# Mutating a nanobody against a bacterial carboxypeptidase regulatory-like domain

The target was a carboxypeptidase regulatory-like domain-containing protein from a Gammaproteobacteria bacterium, possibly just one domain of it.

Target sequence: MFKRFLLIISLISIPSYAQELTSDITGTVSNTAGNNVSNARVVLTYEPTNSETVRVTGANGRFSFGGLKPGGPYTVSVSSADFNSEEVSNVNLVVGDTTRLNFILGSIDEVLLLLREQNV

Starting nanobody, numbered sequentially along the chain: QVQLVQSGGGLVQAGGSLRLSCAASVRVSSLHAIGWYRQAPGKQRELVADIFRKVGPVYADSGKGRFTISRDNAKNTVYLQMNRLKPEDTAVYYCHADLTRNFSDQAWGQGTQVTVSS

Predicted structure:
Amino acid sequence: MFKRFLLIISLISIPSYAQELTSDITGTVSNTAGNNVSNARVVLTYEPTNSETVRVTGANGRFSFGGLKPGGPYTVSVSSADFNSEEVSNVNLVVGDTTRLNFILGSIDEVLLLLREQNV
Amino acid sequence: QVQLVQSGGGLVQAGGSLRLSCAASVRVSSLHAIGWYRQAPGKQRELVADIFRKVGPVYADSGKGRFTISRDNAKNTVYLQMNRLKPEDTAVYYCHADLTRNFSDQAWGQGTQVTVSS
Repeated sequence: MFKRFLLIISLISIPSYAQELTSDITGTVSNTAGNNVSNARVVLTYEPTNSETVRVTGANGRFSFGGLKPGGPYTVSVSSADFNSEEVSNVNLVVGDTTRLNFILGSIDEVLLLLREQNV
Repeated sequence: QVQLVQSGGGLVQAGGSLRLSCAASVRVSSLHAIGWYRQAPGKQRELVADIFRKVGPVYADSGKGRFTISRDNAKNTVYLQMNRLKPEDTAVYYCHADLTRNFSDQAWGQGTQVTVSS
């Protein structure tokens, strides 16, 4: 009885509703050597409410945020222990679209070495 | 400047448990995030667990289901409980505080060795 009612409700429900009302952000995190950066923190901020969502990259360096409110502005911040952080601000999402953001992180050691050479 | 003082760690047999502590010089509830990273010999430093002020606990895959991060606001201390330890968990563990969402203002603890023998 209950499973039959769920199937009937599911058949009546029109899922097209979600396609028109939300947006996605996807992307990758890699380093300047072209390698994936795993265990990077990816913080998505919806600036009007200052609400945050966090993803952690796996071995493939990918991240995804689905079901997002269209518009913005959004900020996407990427941080890891061994690489410089990167941030993209003023991201505005188009309803039904996927925004792709691919981050390339520079090594912290390279930046520190340059700074030391300049401070002669 | 935020100072992070770590305690805990040491040698434990596989299957055992350890609890790491990290005491902060500021209120831990005011930080954007505070948590742990680890570095095994010859590897890059990797996230283990974080507590975000707005989001709560976030875990990397390597310790998910075995590790639990928590905080005690009265003691300004964050804990990492590590259960069912494996030799692969052998590393130096670092407490890390992110005062901002992008590491532009951050602090690291001194590191503590965790060694898991087979």

All structures and binding effects here are model predictions, and experiments might show something different.

1. The first candidate was K54→D/F103→Y. In the nanobody's CDR2, K54 hydrogen-bonded to target N50 and touched E52, while F103 in CDR3 lay against target R41, S79 and S80. Predicted affinity was higher, and this became the reference. Y103 rested on target V43, S77 and S79, while D54 gave up the hydrogen bonds and sat near the like-charged E52. These contacts did not explain the gain, and neither mutation could yet be credited.

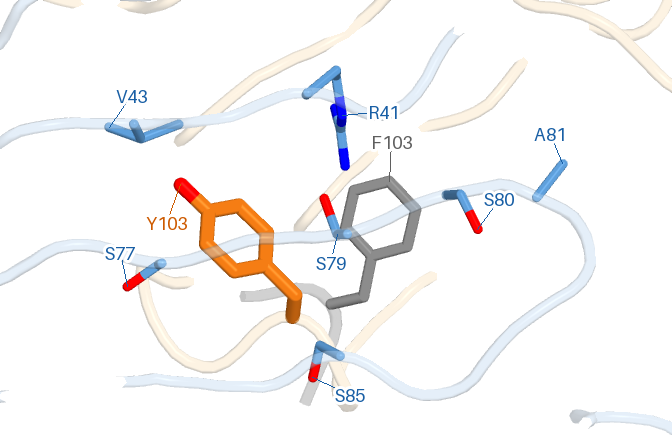
F103→Y near target R41, V43, S77 and S79, with the old side chain gray, the new one orange and target residues blue. Dashes in these pictures mark polar contacts in a single prediction; the text follows the consensus of the predictions, so the two can differ.

2. H32→Y replaced a CDR1 histidine that hydrogen-bonded to target E52. The candidate was predicted to bind far more weakly, and no reliable pose emerged. Tyrosine can also donate a hydrogen bond, but its greater length may have been hard to accommodate in this particular design.

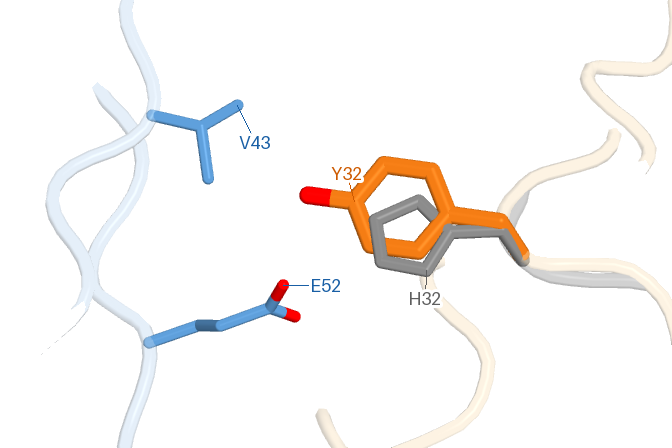
H32→Y laid onto the earlier design's pose, with target V43 and E52.

3. In CDR2, D50→W changed the aspartate that formed a salt bridge with target R41. Predicted affinity was much lower, with no trustworthy placement of the nanobody. Tryptophan removed the negative charge and added considerable bulk, either of which could have disrupted the fit around the arginine.

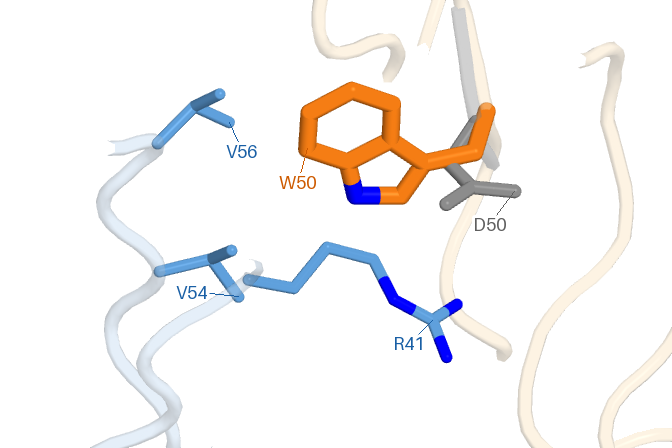
D50→W laid onto the earlier design's pose, with target R41, V54 and V56.

4. Y103→F took the hydroxyl off the ring lying against target V43, S77 and S79. This candidate was predicted to bind more tightly and became the reference. F103 kept those contacts and also reached target R41, V78 and S85, suggesting that the plain ring settled better onto the strands. Only K54→D now differed from the start, so that mutation was evidently favorable by itself.

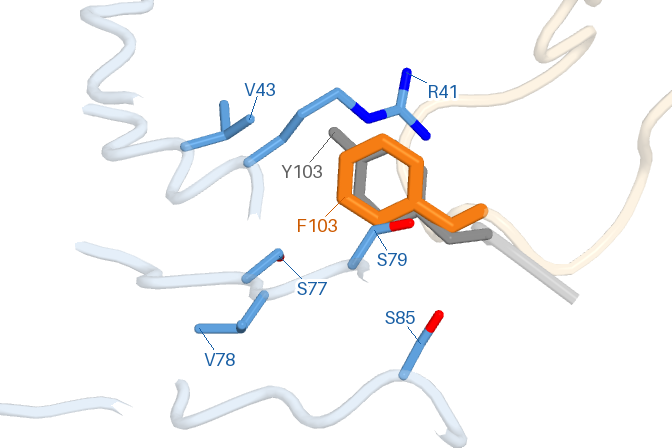
Y103→F with target R41, V43, S77, V78, S79 and S85.

5. F103→I put a branched aliphatic side chain in place of the ring spanning target R41, V43, S77, V78, S79 and S85. Predicted affinity came out lower. I103 held on to S85 alone. Hydrophobicity was apparently not enough without the reach and flat face of phenylalanine.

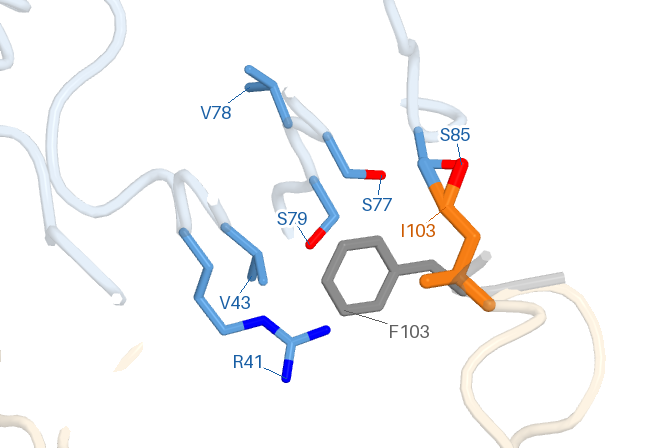
F103→I with target R41, V43, S77, V78, S79 and S85.

6. D98→N/Q106→E changed two CDR3 residues: D98 formed a salt bridge with target R41, and Q106 had no lasting target contact. With higher predicted affinity, the pair was carried into the reference. N98 hydrogen-bonded to R41, and E106 still made no steady contact. Nanobody Y37 lost a hydrogen bond to R41, F103 left target V43, and D54 no longer sat close to target E52. A neutral partner may have sufficed for R41 because nanobody D50 already supplied a countercharge, but the mutations' separate effects were unknown.

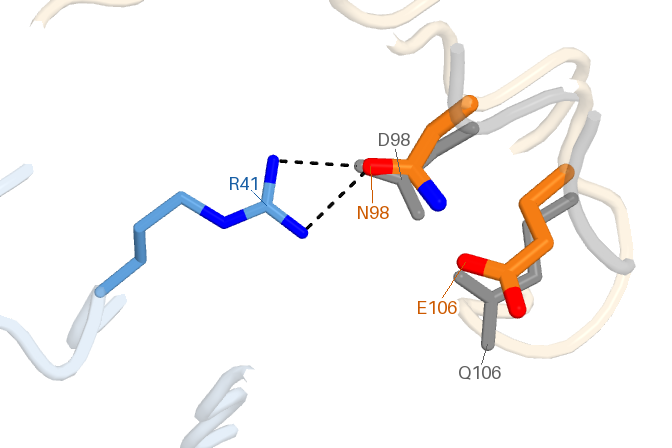
D98→N/Q106→E with target R41.

7. H32→Y was tried on the new reference, where the histidine touched and hydrogen-bonded to target E52. Predicted affinity was essentially unchanged, so the reference kept H32. Y32 made the same contacts, while nanobody R45 met target A81 and D54 was again close to E52. The contacts did not reveal why tyrosine was tolerated here and not in candidate 2, but its effect seemed to depend on the rest of the nanobody.

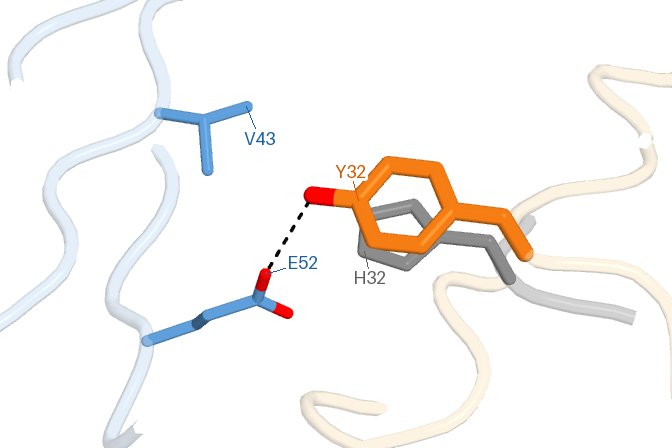
H32→Y with target V43 and E52.

8. F52→L/Y59→K altered CDR2, where F52 covered target R41, V43 and V54, and Y59 only grazed target V56. The candidate was predicted to bind much more weakly and had no dependable pose. Losing the ring over the two valines and the arginine seemed the likelier cause, though the added lysine could also have contributed.

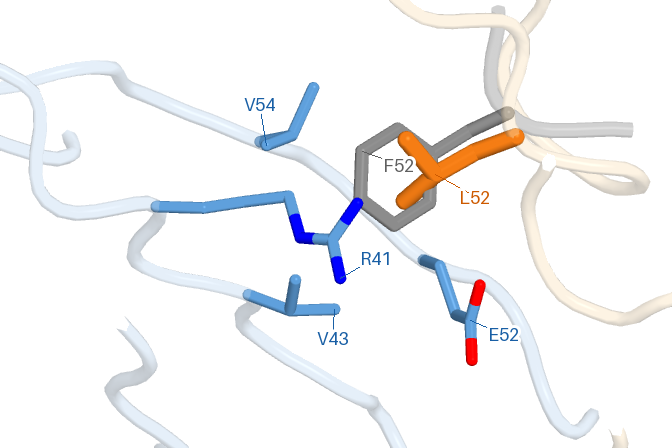
F52→L with target R41, V43, E52 and V54.

9. H32→Y/D50→R changed the nanobody's hydrogen-bond partner for target E52 and its salt-bridge partner for target R41. Predicted affinity was far lower, and the complex could not be modelled with confidence. Since H32→Y alone had been neutral on this reference, suspicion fell on D50→R, which would set one positive charge against another.

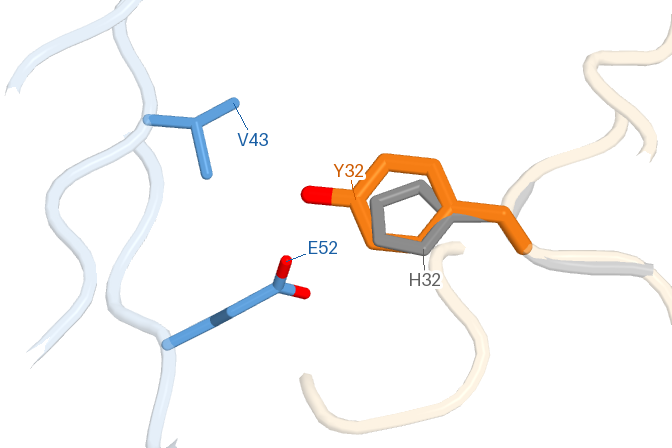
H32→Y laid onto the earlier design's pose, with target V43 and E52.

10. Next came D50→N/R101→Y. Nanobody D50 paired with target R41, while R101 in CDR3 touched target T45, formed a salt bridge with E47 and hydrogen-bonded to the target's N50. Much weaker binding was predicted, with no clear pose. Each mutation removed a charge that complemented the target, so either or both could have been responsible.

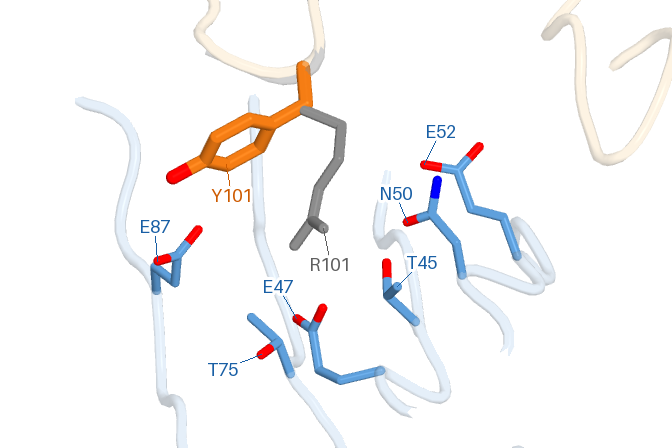
R101→Y laid onto the earlier design's pose, with target T45, E47, N50 and E52.

11. F103→Q placed a flexible amide where the ring contacted target R41, S77, V78, S79 and S85. This candidate was predicted to bind more weakly. Q103 hydrogen-bonded to S79, and framework R45 of the nanobody gained contact with target A81 and a backbone hydrogen bond to D82. These additions apparently did not make up for the surface the ring had covered.

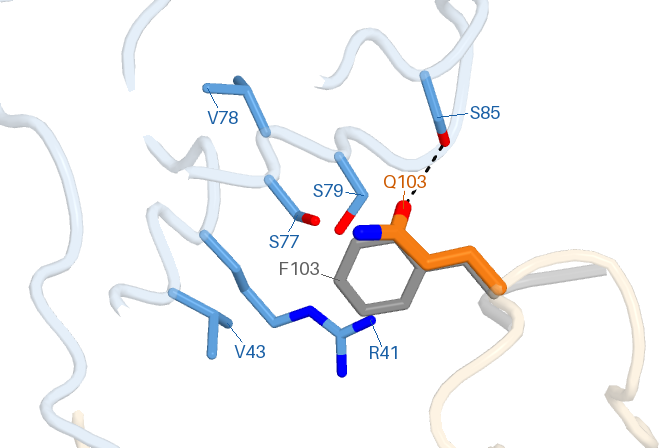
F103→Q with target R41, V43, S77, V78, S79 and S85.

12. With F103→V, the same ring, lying between target R41 and S85, gave way to a small hydrophobic side chain. Predicted affinity was lower. V103 only brushed target R41, S77, S79 and S85, although nanobody R45 again engaged target A81 and D82. Valine was probably too short to fill the space.

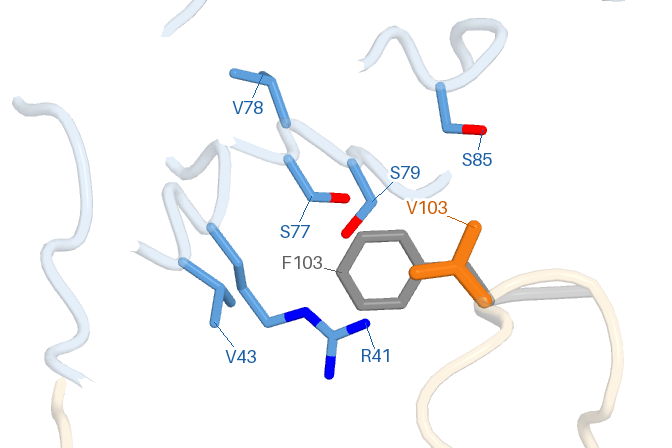
F103→V with target R41, V43, S77, V78, S79 and S85.

13. H32→Y/N98→E replaced the nanobody residues that hydrogen-bonded to target E52 and R41, respectively. The result was a far lower predicted affinity and no credible pose. H32→Y had been tolerated alone, which pointed to N98→E or the combination. Glutamate complements arginine in charge, but it may have been too long for a site that had accepted aspartate and asparagine.

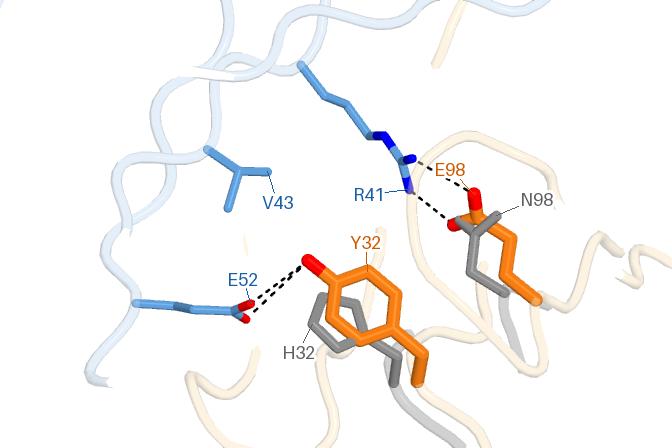
H32→Y/N98→E with target R41, V43 and E52.

14. F103→N put a short amide in place of the ring's contacts with target R41, S77, V78, S79 and S85. The model predicted weaker binding. N103 hydrogen-bonded to S77 and touched S79, while nanobody R45 engaged target A81 and D82, and nanobody E46 rested against target N39. As with glutamine, bonding to a serine seemed a poor trade for broad aromatic contact.

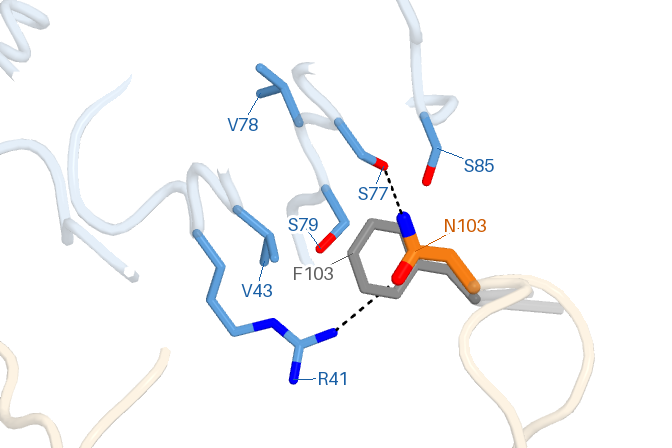
F103→N with target R41, V43, S77, V78, S79 and S85.

15. R101→G removed the CDR3 side chain that reached target T45, E47 and N50. Predicted affinity was much lower, and the nanobody's position became uncertain. This single mutation suggested that the arginine was an anchor, although glycine may also have loosened the loop.

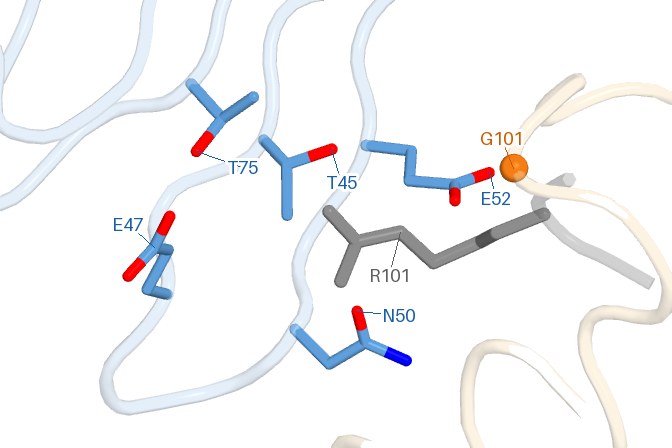
R101→G with target T45, E47, N50, E52 and T75.

16. F52→Q exchanged the CDR2 ring over target R41, V43 and V54 for a polar side chain. The candidate was predicted to bind far more weakly, without a convincing pose. Glutamine probably could not cover the valines or lie along the arginine as phenylalanine did, a reading consistent with the leucine in candidate 8.

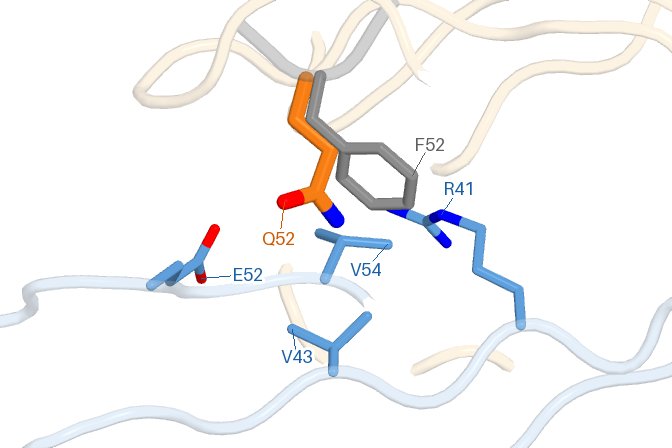
F52→Q with target R41, V43, E52 and V54.

17. H96→S/F103→Y changed a CDR3 histidine that lightly touched target R41, along with the ring against target R41, S77, V78, S79 and S85. Predicted affinity was far lower, with no reliable complex. Tyrosine had already trailed phenylalanine but had still allowed a pose. H96 may therefore have mattered more than its light contact implied, perhaps by supporting the loop, though it was never changed alone.

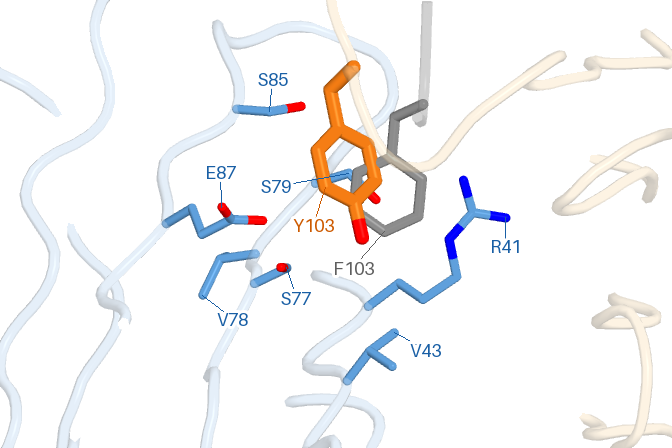
F103→Y with target R41, V43, S77, V78, S79, S85 and E87.

The best design overall was candidate 6, which differed from the start by K54→D/D98→N/Q106→E. Its predicted affinity was far higher than the starting nanobody's, and its interface was modelled with confidence.

Final sequence: QVQLVQSGGGLVQAGGSLRLSCAASVRVSSLHAIGWYRQAPGKQRELVADIFRDVGPVYADSGKGRFTISRDNAKNTVYLQMNRLKPEDTAVYYCHANLTRNFSDEAWGQGTQVTVSS

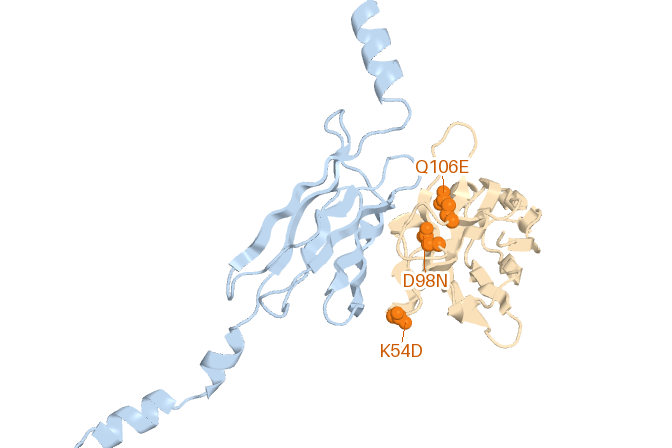
The final complex, with the target pale blue, the nanobody pale orange and the side chains that differ from the start as orange spheres.

The predictions favored a binder built around target R41, with a negative charge from nanobody D50, a short polar partner at 98, and phenylalanines at 52 and 103. F52 also covered target V43 and V54, while F103 spread across target S77, V78, S79 and S85. Nanobody R101 supplied a long, positive side chain for target E47, and position 32 offered a hydrogen bond to target E52, with histidine the safer choice. Aspartate was preferred to lysine at nanobody position 54, for reasons the contacts left unclear, and N98 and E106 were favored as a pair.

The predictions argued against replacing either phenylalanine, removing R101, or putting a bulky or positive residue at nanobody position 50. Glutamate at 98 and serine at 96 also looked risky, though each was seen only alongside another mutation. At 103, neither a smaller hydrophobic side chain nor a new hydrogen bond matched the plain aromatic ring.